The starting design is an 87-residue helical minibinder that rests its first and third helices against HisH, a subunit of imidazole glycerol phosphate synthase from Synergistales.

Target: MKQVGIVEYGAGNLGNVMRALKRLGRSGVLLESPDEIPESVSTIVLPGVGAFGPAMDSLRKKGWDRALIEWADRERPLLGICLGMQLFAEGSDENGSHRGLGLIEGKSEKLDMTPLPHMGWNDISTEDPILKPFDGSYLYFVHSYGLKNSKDRAATTEAGKVAFVSAVRKDSVMGLQFHPERSGDVGHAILDRILEELGR

Starting binder: MEDLEDIMKKLFEVMEKLQQDIDPEEAEELYEIFKELLEKFKDEVEEKREEGGLSEEEEELLQYFKQQPKNLKKFMKQQRRRRRARQ

Folding the sequences together gives this model.
């Protein structure tokens, strides 16, 4: 049986992702260490809320930085949600200068909008083959930082006068700035399709 | 009389509840509460504008909150469509 591995590194939001997987009839397992990833894990999910720097520190302390890069190098499915997507980028200027995992082109920057965090429902615009069925769907966002552009962008969102990258994809790595696990039935459908299609 | 900060906090609290996994009837109730709070927020903004103390940030917050009912309604409609399609 294939499982979805969820990286546990001190970030919140694990419960929402586990509940979403249960609703989809999918098996989820918390991954506390990269040293013992079960062979049954077919997709790794990197969730996260909070600050970029402390999150990267936590990942490095547990060895997840190397493990996730190796997972992606083997073209195995890797999904980042919210902060997890940002951690895939080359870096962030949140509270200093921090290097990310470097899996996705771009830098996480403070969005030029009011209020921050950007909180609410907005649609996505996408031509990505995995996300295309959900083009124009409204999804839940809550973030102060994000990618303003990326060569790996898979979706974009406009919030007032500001546009930002709402999804990225490079090979088997996908990141979502929105929270599919908090976006109702449409969010669950997006998660389900990603779990079926990413890395194929 | 609630000031802008108090009303803003309540608006964000309602939005936080609306993103949770709640049934459609509860979502509709929260949506109506949000609209009521938004009207209060509009009234406070207008009063402060007339007094000459309204900041550019407060103007931007008003435009932000005014857009939310539209986006929420679209989200709630797509939820109902998907639930019917699964039946």
């Amino acid at each position: 049986m294939k499982q979805v591995g969820i990286v546990e590194y001190g970030a919140g939001n694990l419960g929402n992702v586990m509940r979403a997987l249960k609703r989809l009839g999918r098996s989820g397992v918390l991954l506390e260490s990269p040293d013992e990833i079960p062979e049954s894990v077919s997709t790794i999910v990197l969730p996260g809320v909070g600050a970029f720097g402390p999150a990267m520190d936590s990942l490095r302390k547990k060895g997840w930085d190397r493990a996730l890069i190796e997972w992606a190098d083997r073209e195995r499915p890797l999904l980042g949600i919210c902060l997890g997507m940002q951690l895939f980028a080359e870096g962030s200027d949140e509270n200093g200068s921090h290097r990310g995992l470097g899996l996705i082109e771009g830098k996480s920057e403070k969005l030029d909008m009011t209020p921050l965090p950007h909180m609410g429902w907005n649609d996505i615009s996408t031509e990505d083959p995995i996300l295309k069925p959900f083009d124009g769907s409204y999804l839940y966002f809550v973030h102060s930082y994000g990618l303003k552009n990326s060569k790996d962008r898979a979706a974009t969102t406009e919030a007032g006068k500001v546009a930002f990258v709402s999804a990225v994809r490079k090979d088997s790595v996908m990141g979502l700035q929105f929270h599919p696990e908090r976006s109702g039935d449409v969010g669950h459908a997006i998660l389900d399709r990603i779990l079926e299609e990413l890395g194929r | 009389m609630e000031d802008l900060e108090d009303i803003m906090k309540k608006l964000f609290e309602v939005m936080e509840k609306l993103q949770q996994d709640i049934d459609p009837e509860e979502a509709e109730e929260l949506y109506e509460i949000f609209k009521e709070l938004l009207e209060k927020f509009k009234d406070e903004v207008e009063e402060k504008r007339e007094e000459g103390g309204l900041s550019e940030e407060e103007e931007e917050l008003l435009q932000y909150f005014k857009q939310q009912p539209k986006n929420l309604k679209k989200f709630m409609k797509q939820q109902r469509r998907r639930r019917r399609a699964r039946q």

Both helices meet the target around Met119 and Trp121, and the third runs on past Tyr138 to Asp185. Below, Arg23 and all residues numbered above 100 belong to the target; the rest are the binder's. Every structure and binding effect here is computed rather than measured. Each mutant is built on, and compared with, the best design so far: the incumbent.

## Positions 12, 15 and 71

Phe12 touches Pro115 and Met119, Met15 touches Met119 and Trp121, and Asn71 hydrogen-bonds to Asn122 and the Trp121 backbone. Should we expect phenylalanine 12 to methionine, methionine 15 to leucine and asparagine 71 to aspartate to change binding?

Prediction: yes, for the worse. Met12 keeps only Met119, Leu15 has no steady partner, and Asp71 loses both hydrogen bonds. Any of these losses could contribute.

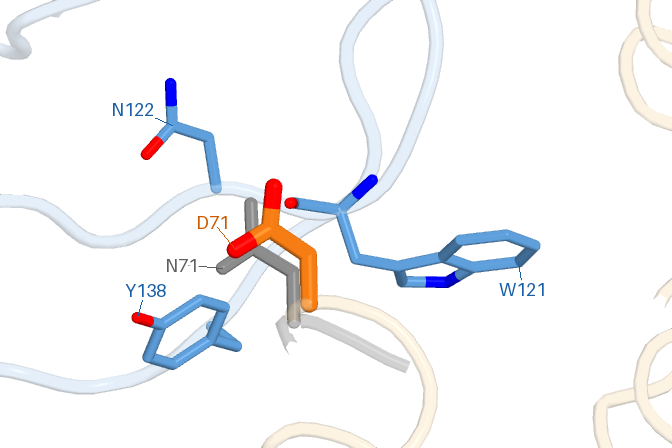
Asparagine 71 to aspartate near Trp121, Asn122 and Tyr138, with the old side chain gray, the new one orange and target residues blue. In every panel, a dashed line is a polar contact in that particular model; the text goes by what most predictions agree on, which may be fewer bonds.

## Position 12

Phe12 lies against Pro115 and Met119. With phenylalanine 12 to asparagine alone, is the complex more or less stable?

Prediction: less stable. Asn12 reaches only Met119, and Asn71 loses its bond to Asn122. A small polar side chain probably covers this nonpolar patch poorly.

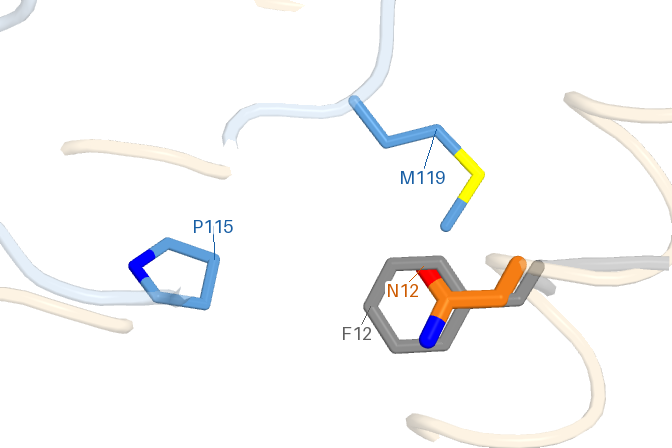
Phenylalanine 12 to asparagine, beside Pro115 and Met119.

## Positions 64 and 68

Tyr64 sits on Pro115 and hydrogen-bonds to the Met119 backbone, while Gln68 grazes Met119, Gly120 and Trp121. Do tyrosine 64 to asparagine and glutamine 68 to asparagine strengthen binding?

Prediction: no, binding gets much weaker. The mutant has no reliable modelled placement, so contacts cannot explain the loss.

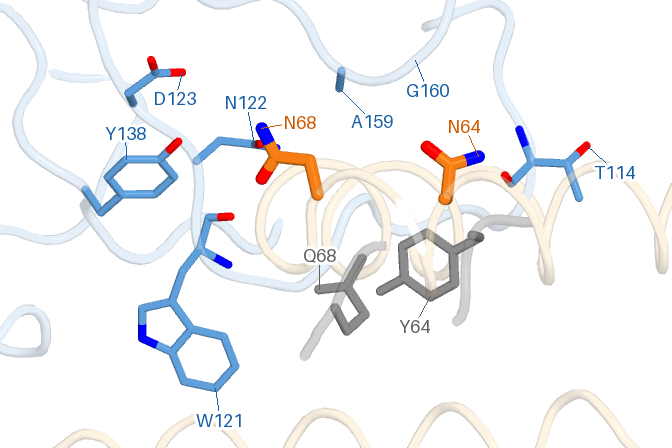
Both asparagine substitutions, overlaid on the incumbent's pose near Thr114, Trp121 and Asn122.

## Positions 64, 74 and 75

Besides Tyr64's contacts, Lys74 touches Tyr138, and Phe75 touches Trp121, Tyr138 and Ser183. What happens with tyrosine 64 to phenylalanine, lysine 74 to proline and phenylalanine 75 to leucine?

Prediction: binding weakens sharply, with no trustworthy pose. Proline tends to break helices, making it a suspect, though nothing isolates it.

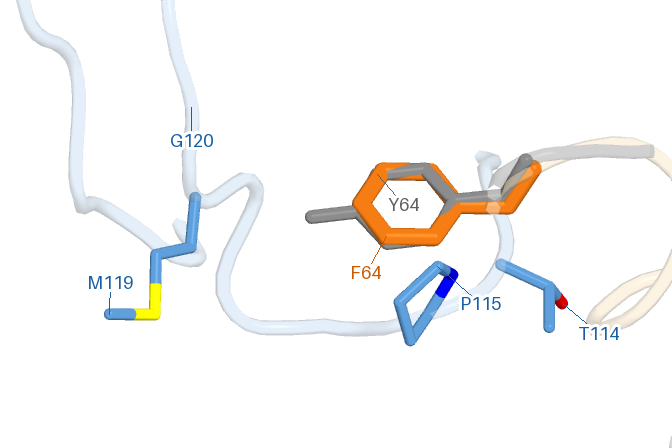
Tyrosine 64 to phenylalanine, overlaid on the incumbent's pose near Pro115 and Met119.

## Positions 74 and 82

Lys74 rests on Tyr138, and Arg82 on Asp185 and Val186. What is the verdict on lysine 74 to threonine with arginine 82 to alanine?

Prediction: neutral; binding is flat. Thr74 still meets Tyr138 and Ala82 retains Asp185, suggesting that neither positive charge is essential.

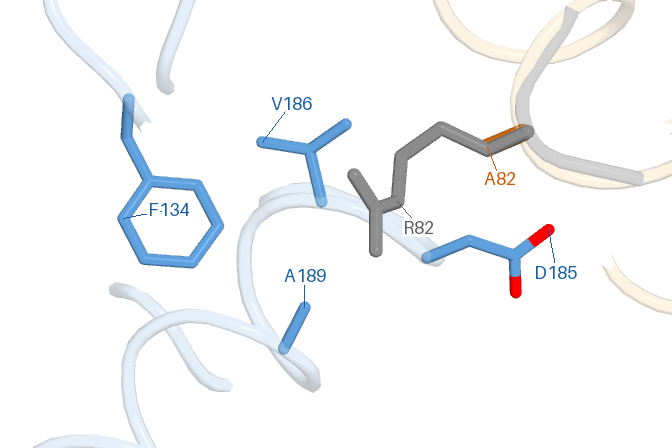
Arginine 82 to alanine, near Asp185, Val186 and Ala189.

## Positions 21, 60 and 86

Asp21 forms a salt bridge with Arg23, Glu60 hydrogen-bonds to Thr114, and Arg86 pairs with Asp185. Do aspartate 21 to glutamate, glutamate 60 to methionine and arginine 86 to isoleucine leave binding intact?

Prediction: they make it far worse, and no convincing arrangement emerges. Replacing two polar partners with hydrophobic side chains may be responsible.

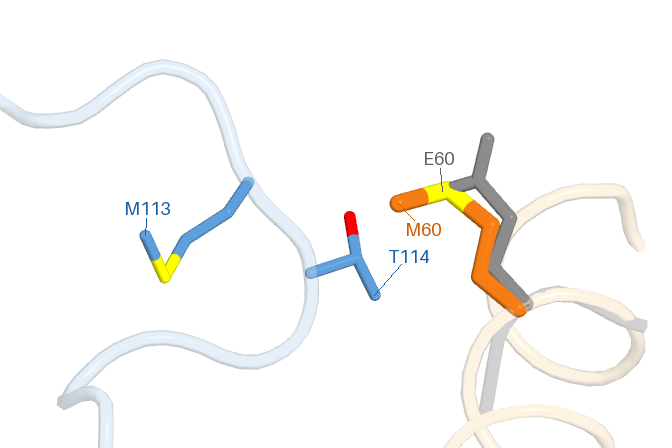
Glutamate 60 to methionine, overlaid on the incumbent's pose beside Met113 and Thr114.

## Position 82

Arg82 lies against Asp185 and Val186. Does arginine 82 to phenylalanine make the complex more or less stable?

Prediction: more stable, giving a new incumbent. Phe82 keeps both contacts and adds Ala189, although Asn71's bond to Asn122 disappears. The ring probably suits the nonpolar surface of this target helix.

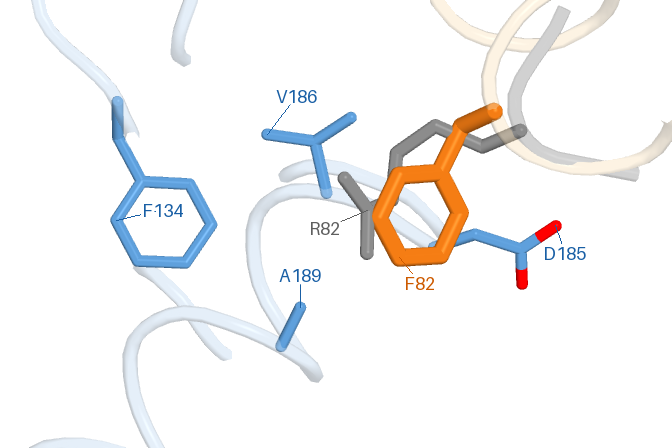
Arginine 82 to phenylalanine, with Phe134, Asp185, Val186 and Ala189.

## Positions 19 and 72

Gln19 touches Tyr140 and hydrogen-bonds to Arg182, while Leu72 leans on Trp121. Do glutamine 19 to leucine and leucine 72 to aspartate strengthen binding?

Prediction: no, it falls steeply. Leu19 shifts to Val142, Asp72 scarcely reaches Trp121, and the salt bridges from Glu16 and Asp21 vanish. Leucine's side chain cannot hydrogen-bond, and aspartate is likely a poor neighbour for tryptophan's ring.

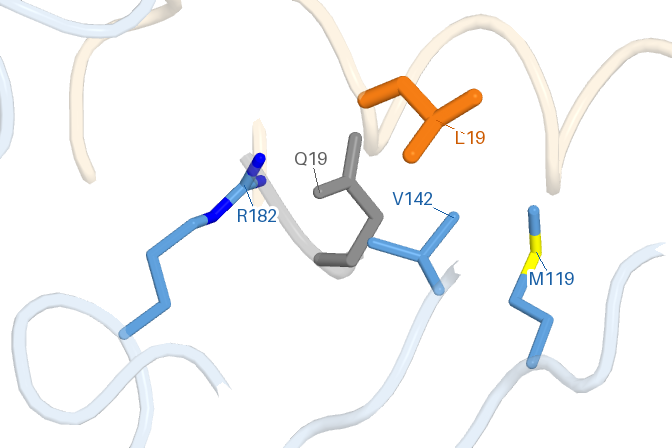
Glutamine 19 to leucine near Met119, Val142 and Arg182, with the old binder overlaid on the new pose.

## Positions 19, 75 and 79

Gln19 bonds to Arg182, Phe75 touches Trp121, Tyr138 and Ser183, and Gln79 bonds to the Asp185 backbone. What happens with glutamine 19 to serine, phenylalanine 75 to methionine and glutamine 79 to glutamate?

Prediction: binding improves, and all three carry forward. Ser19 preserves the Arg182 bond, and Met75 still touches both aromatic residues. Glu79 bonds to the backbones of Asp185 and Val186, perhaps outweighing repulsion from Asp185's side chain, but the credit cannot be divided.

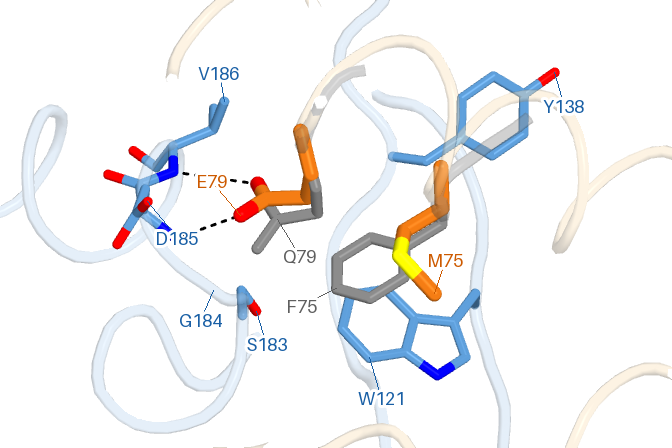
Glutamine 79 to glutamate and phenylalanine 75 to methionine, near Trp121, Tyr138, Asp185 and Val186.

## Positions 15 and 61

Met15 now touches Gly120, while Leu61 touches Thr114 and Pro115. What is the verdict on methionine 15 to histidine with leucine 61 to threonine?

Prediction: favourable; binding goes up, and this mutant becomes the incumbent. His15 spans Met119 and Gly120, Thr61 keeps only Pro115, and Tyr64 gains Met113. Together they may seat the binder more snugly.

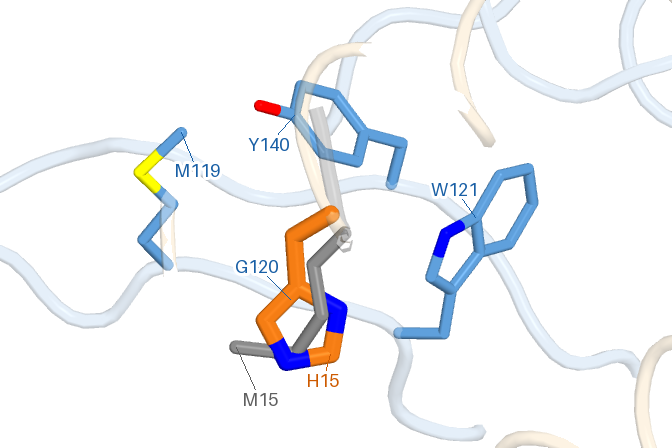
Methionine 15 to histidine, near Met119, Gly120 and Trp121.

## Positions 16 and 72

Glu16 forms a salt bridge with Arg182, and Leu72 contacts Trp121. Should we expect glutamate 16 to valine and leucine 72 to phenylalanine to change binding?

Prediction: yes, greatly for the worse. Val16 trades the salt bridge for contact with Met119, and Phe72 only brushes Trp121. Lost charge pairing, a poorly fitting ring or both could explain it.

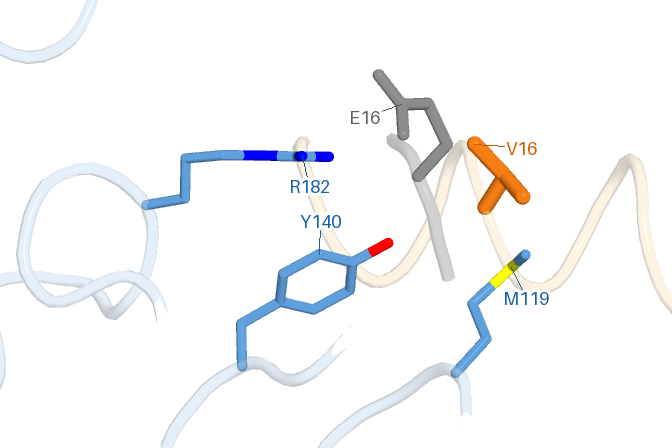
Glutamate 16 to valine, near Met119, Tyr140 and Arg182.

## Position 6

Asp6, early in the first helix, has no steady target contact. With aspartate 6 to glutamate, is the complex more or less stable?

Prediction: about equally stable, so the incumbent stays. Glu6 keeps the charge and likewise finds no partner.

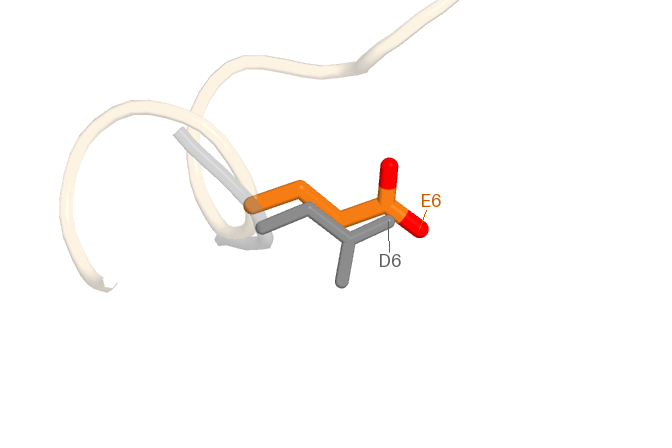
Aspartate 6 to glutamate, with no target residue close enough to draw.

## Positions 64, 75 and 77

Tyr64 touches Met113, Pro115 and His118 and bonds to Met119; Met75 touches Trp121 and Tyr138; Lys77 has no regular partner. Do tyrosine 64 to alanine, methionine 75 to alanine and lysine 77 to glutamate strengthen binding?

Prediction: no, it stays about the same. Ala64 makes little contact, Ala75 keeps Trp121, and Glu77 stays unpaired. Glu60 and Gln63 now meet Pro115, and Phe65 meets Met119, possibly compensating. Losing Tyr64 therefore need not explain the earlier setbacks.

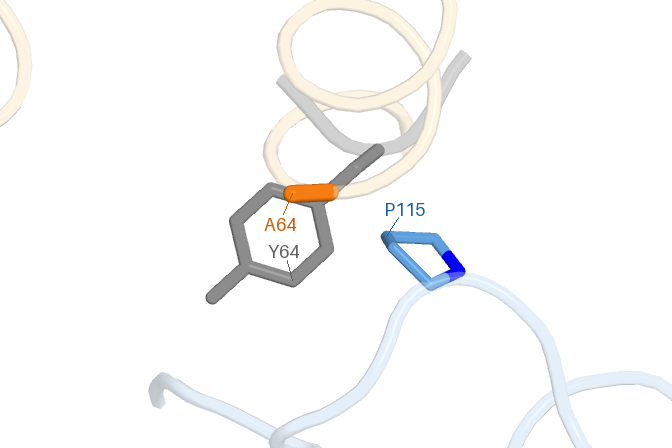
Tyrosine 64 to alanine beside Pro115, with the old binder overlaid on the new pose.

## Position 84

Arg84, near the binder's end, makes no lasting target contact. What happens with arginine 84 to alanine?

Prediction: binding is roughly unchanged, presumably because neither side chain engages the target. The incumbent stays.

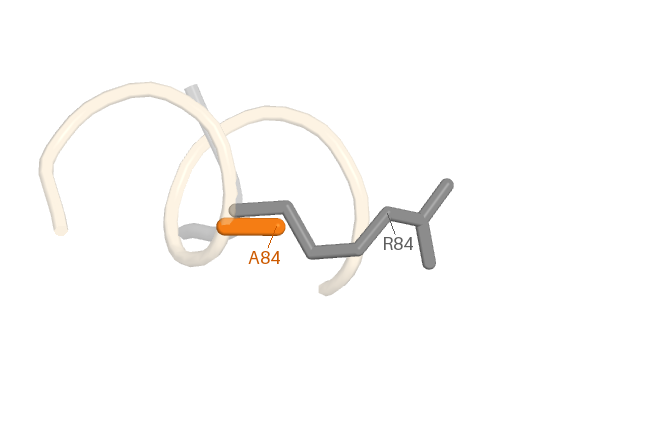
Arginine 84 to alanine, with no target residue within drawing range.

## Positions 18, 19 and 68

Leu18 rests on Trp121, Ser19 bonds to Arg182, and Gln68 skims Met119 through Trp121. What is the verdict on leucine 18 to tyrosine, serine 19 to tyrosine and glutamine 68 to leucine?

Prediction: strongly unfavourable; binding goes down. Tyr18 and Leu72 lose Trp121, and Leu68 only grazes Met119. Tyr19 abandons Arg182 for Gly120, Trp121 and Tyr140. The added bulk may disrupt the fit.

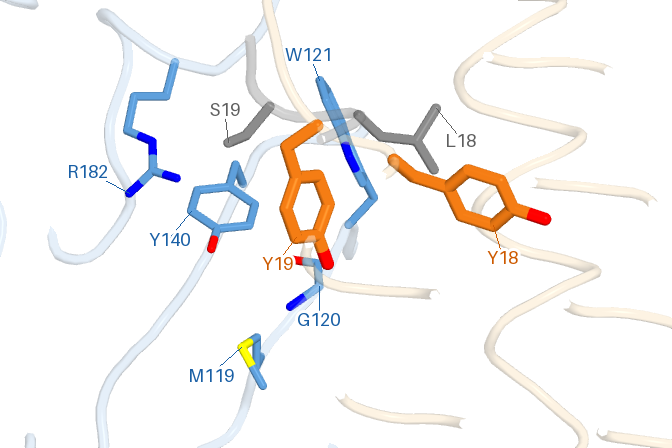
Serine 19 and leucine 18 to tyrosine, near Gly120, Trp121, Tyr140 and Arg182.

## Positions 21 and 82

Asp21 pairs with Arg23, and Phe82 covers Asp185, Val186 and Ala189. Do aspartate 21 to glutamine and phenylalanine 82 to isoleucine change binding?

Prediction: they leave it intact, and the incumbent stays. Gln21 loses the salt bridge, and Ile82 keeps Asp185 and Val186 but not Ala189. Hydrophobic cover over Val186 may be enough.

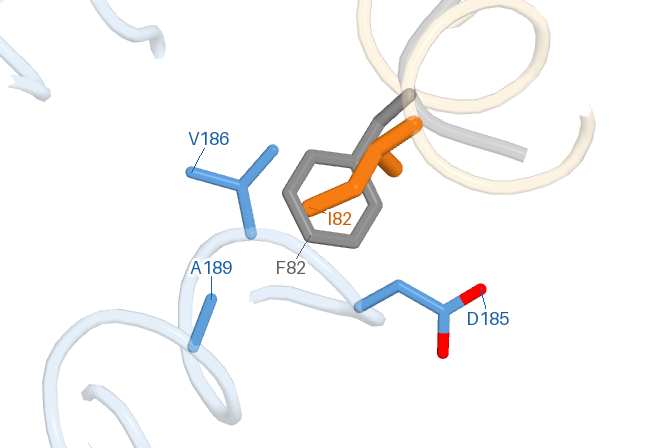
Phenylalanine 82 to isoleucine, beside Asp185, Val186 and Ala189.

## What this target wants

The best design carries His15, Ser19, Thr61, Met75, Glu79 and Phe82. It is predicted to bind far better than the start, with a confidently modelled interface.

Final binder: MEDLEDIMKKLFEVHEKLSQDIDPEEAEELYEIFKELLEKFKDEVEEKREEGGLSEEEEETLQYFKQQPKNLKKMMKQERRFRRARQ

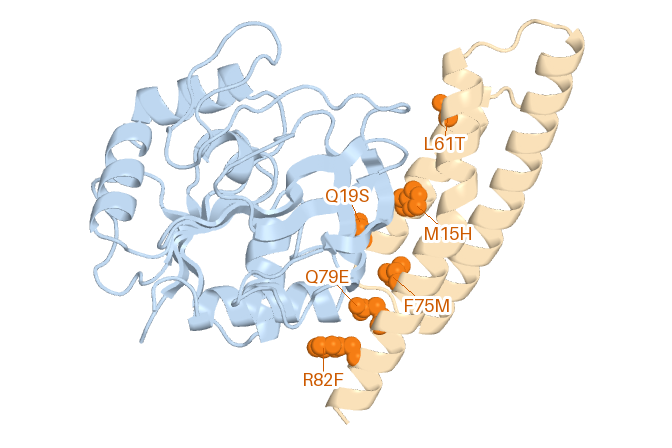
The final complex, with the target pale blue, the binder pale orange and substituted side chains as orange spheres.

The predictions favour nonpolar cover at Phe12, over the target's Pro115 and Met119, and at position 82, over Val186. Both have support from single substitutions. Evidence from combined substitutions favours leucines 18 and 72 against Trp121, and Glu16 plus a compact hydrogen-bonding residue at 19 facing Arg182. It also supports His15 with Thr61, and Glu79 reaching the backbone of Asp185 and Val186.

Asn71's bond to Trp121, Glu60 at Thr114, and arginines 83 and 86 at Asp185 look worth keeping, though none is tested alone. Positions 6 and 84 appear tolerant, while Tyr64 and the Asp21 salt bridge can go in some combinations. The predictions argue against proline within the third helix, bulky rings crowding Trp121 from positions 18, 19 or 72, and trading Arg182's polar partners for hydrophobic ones.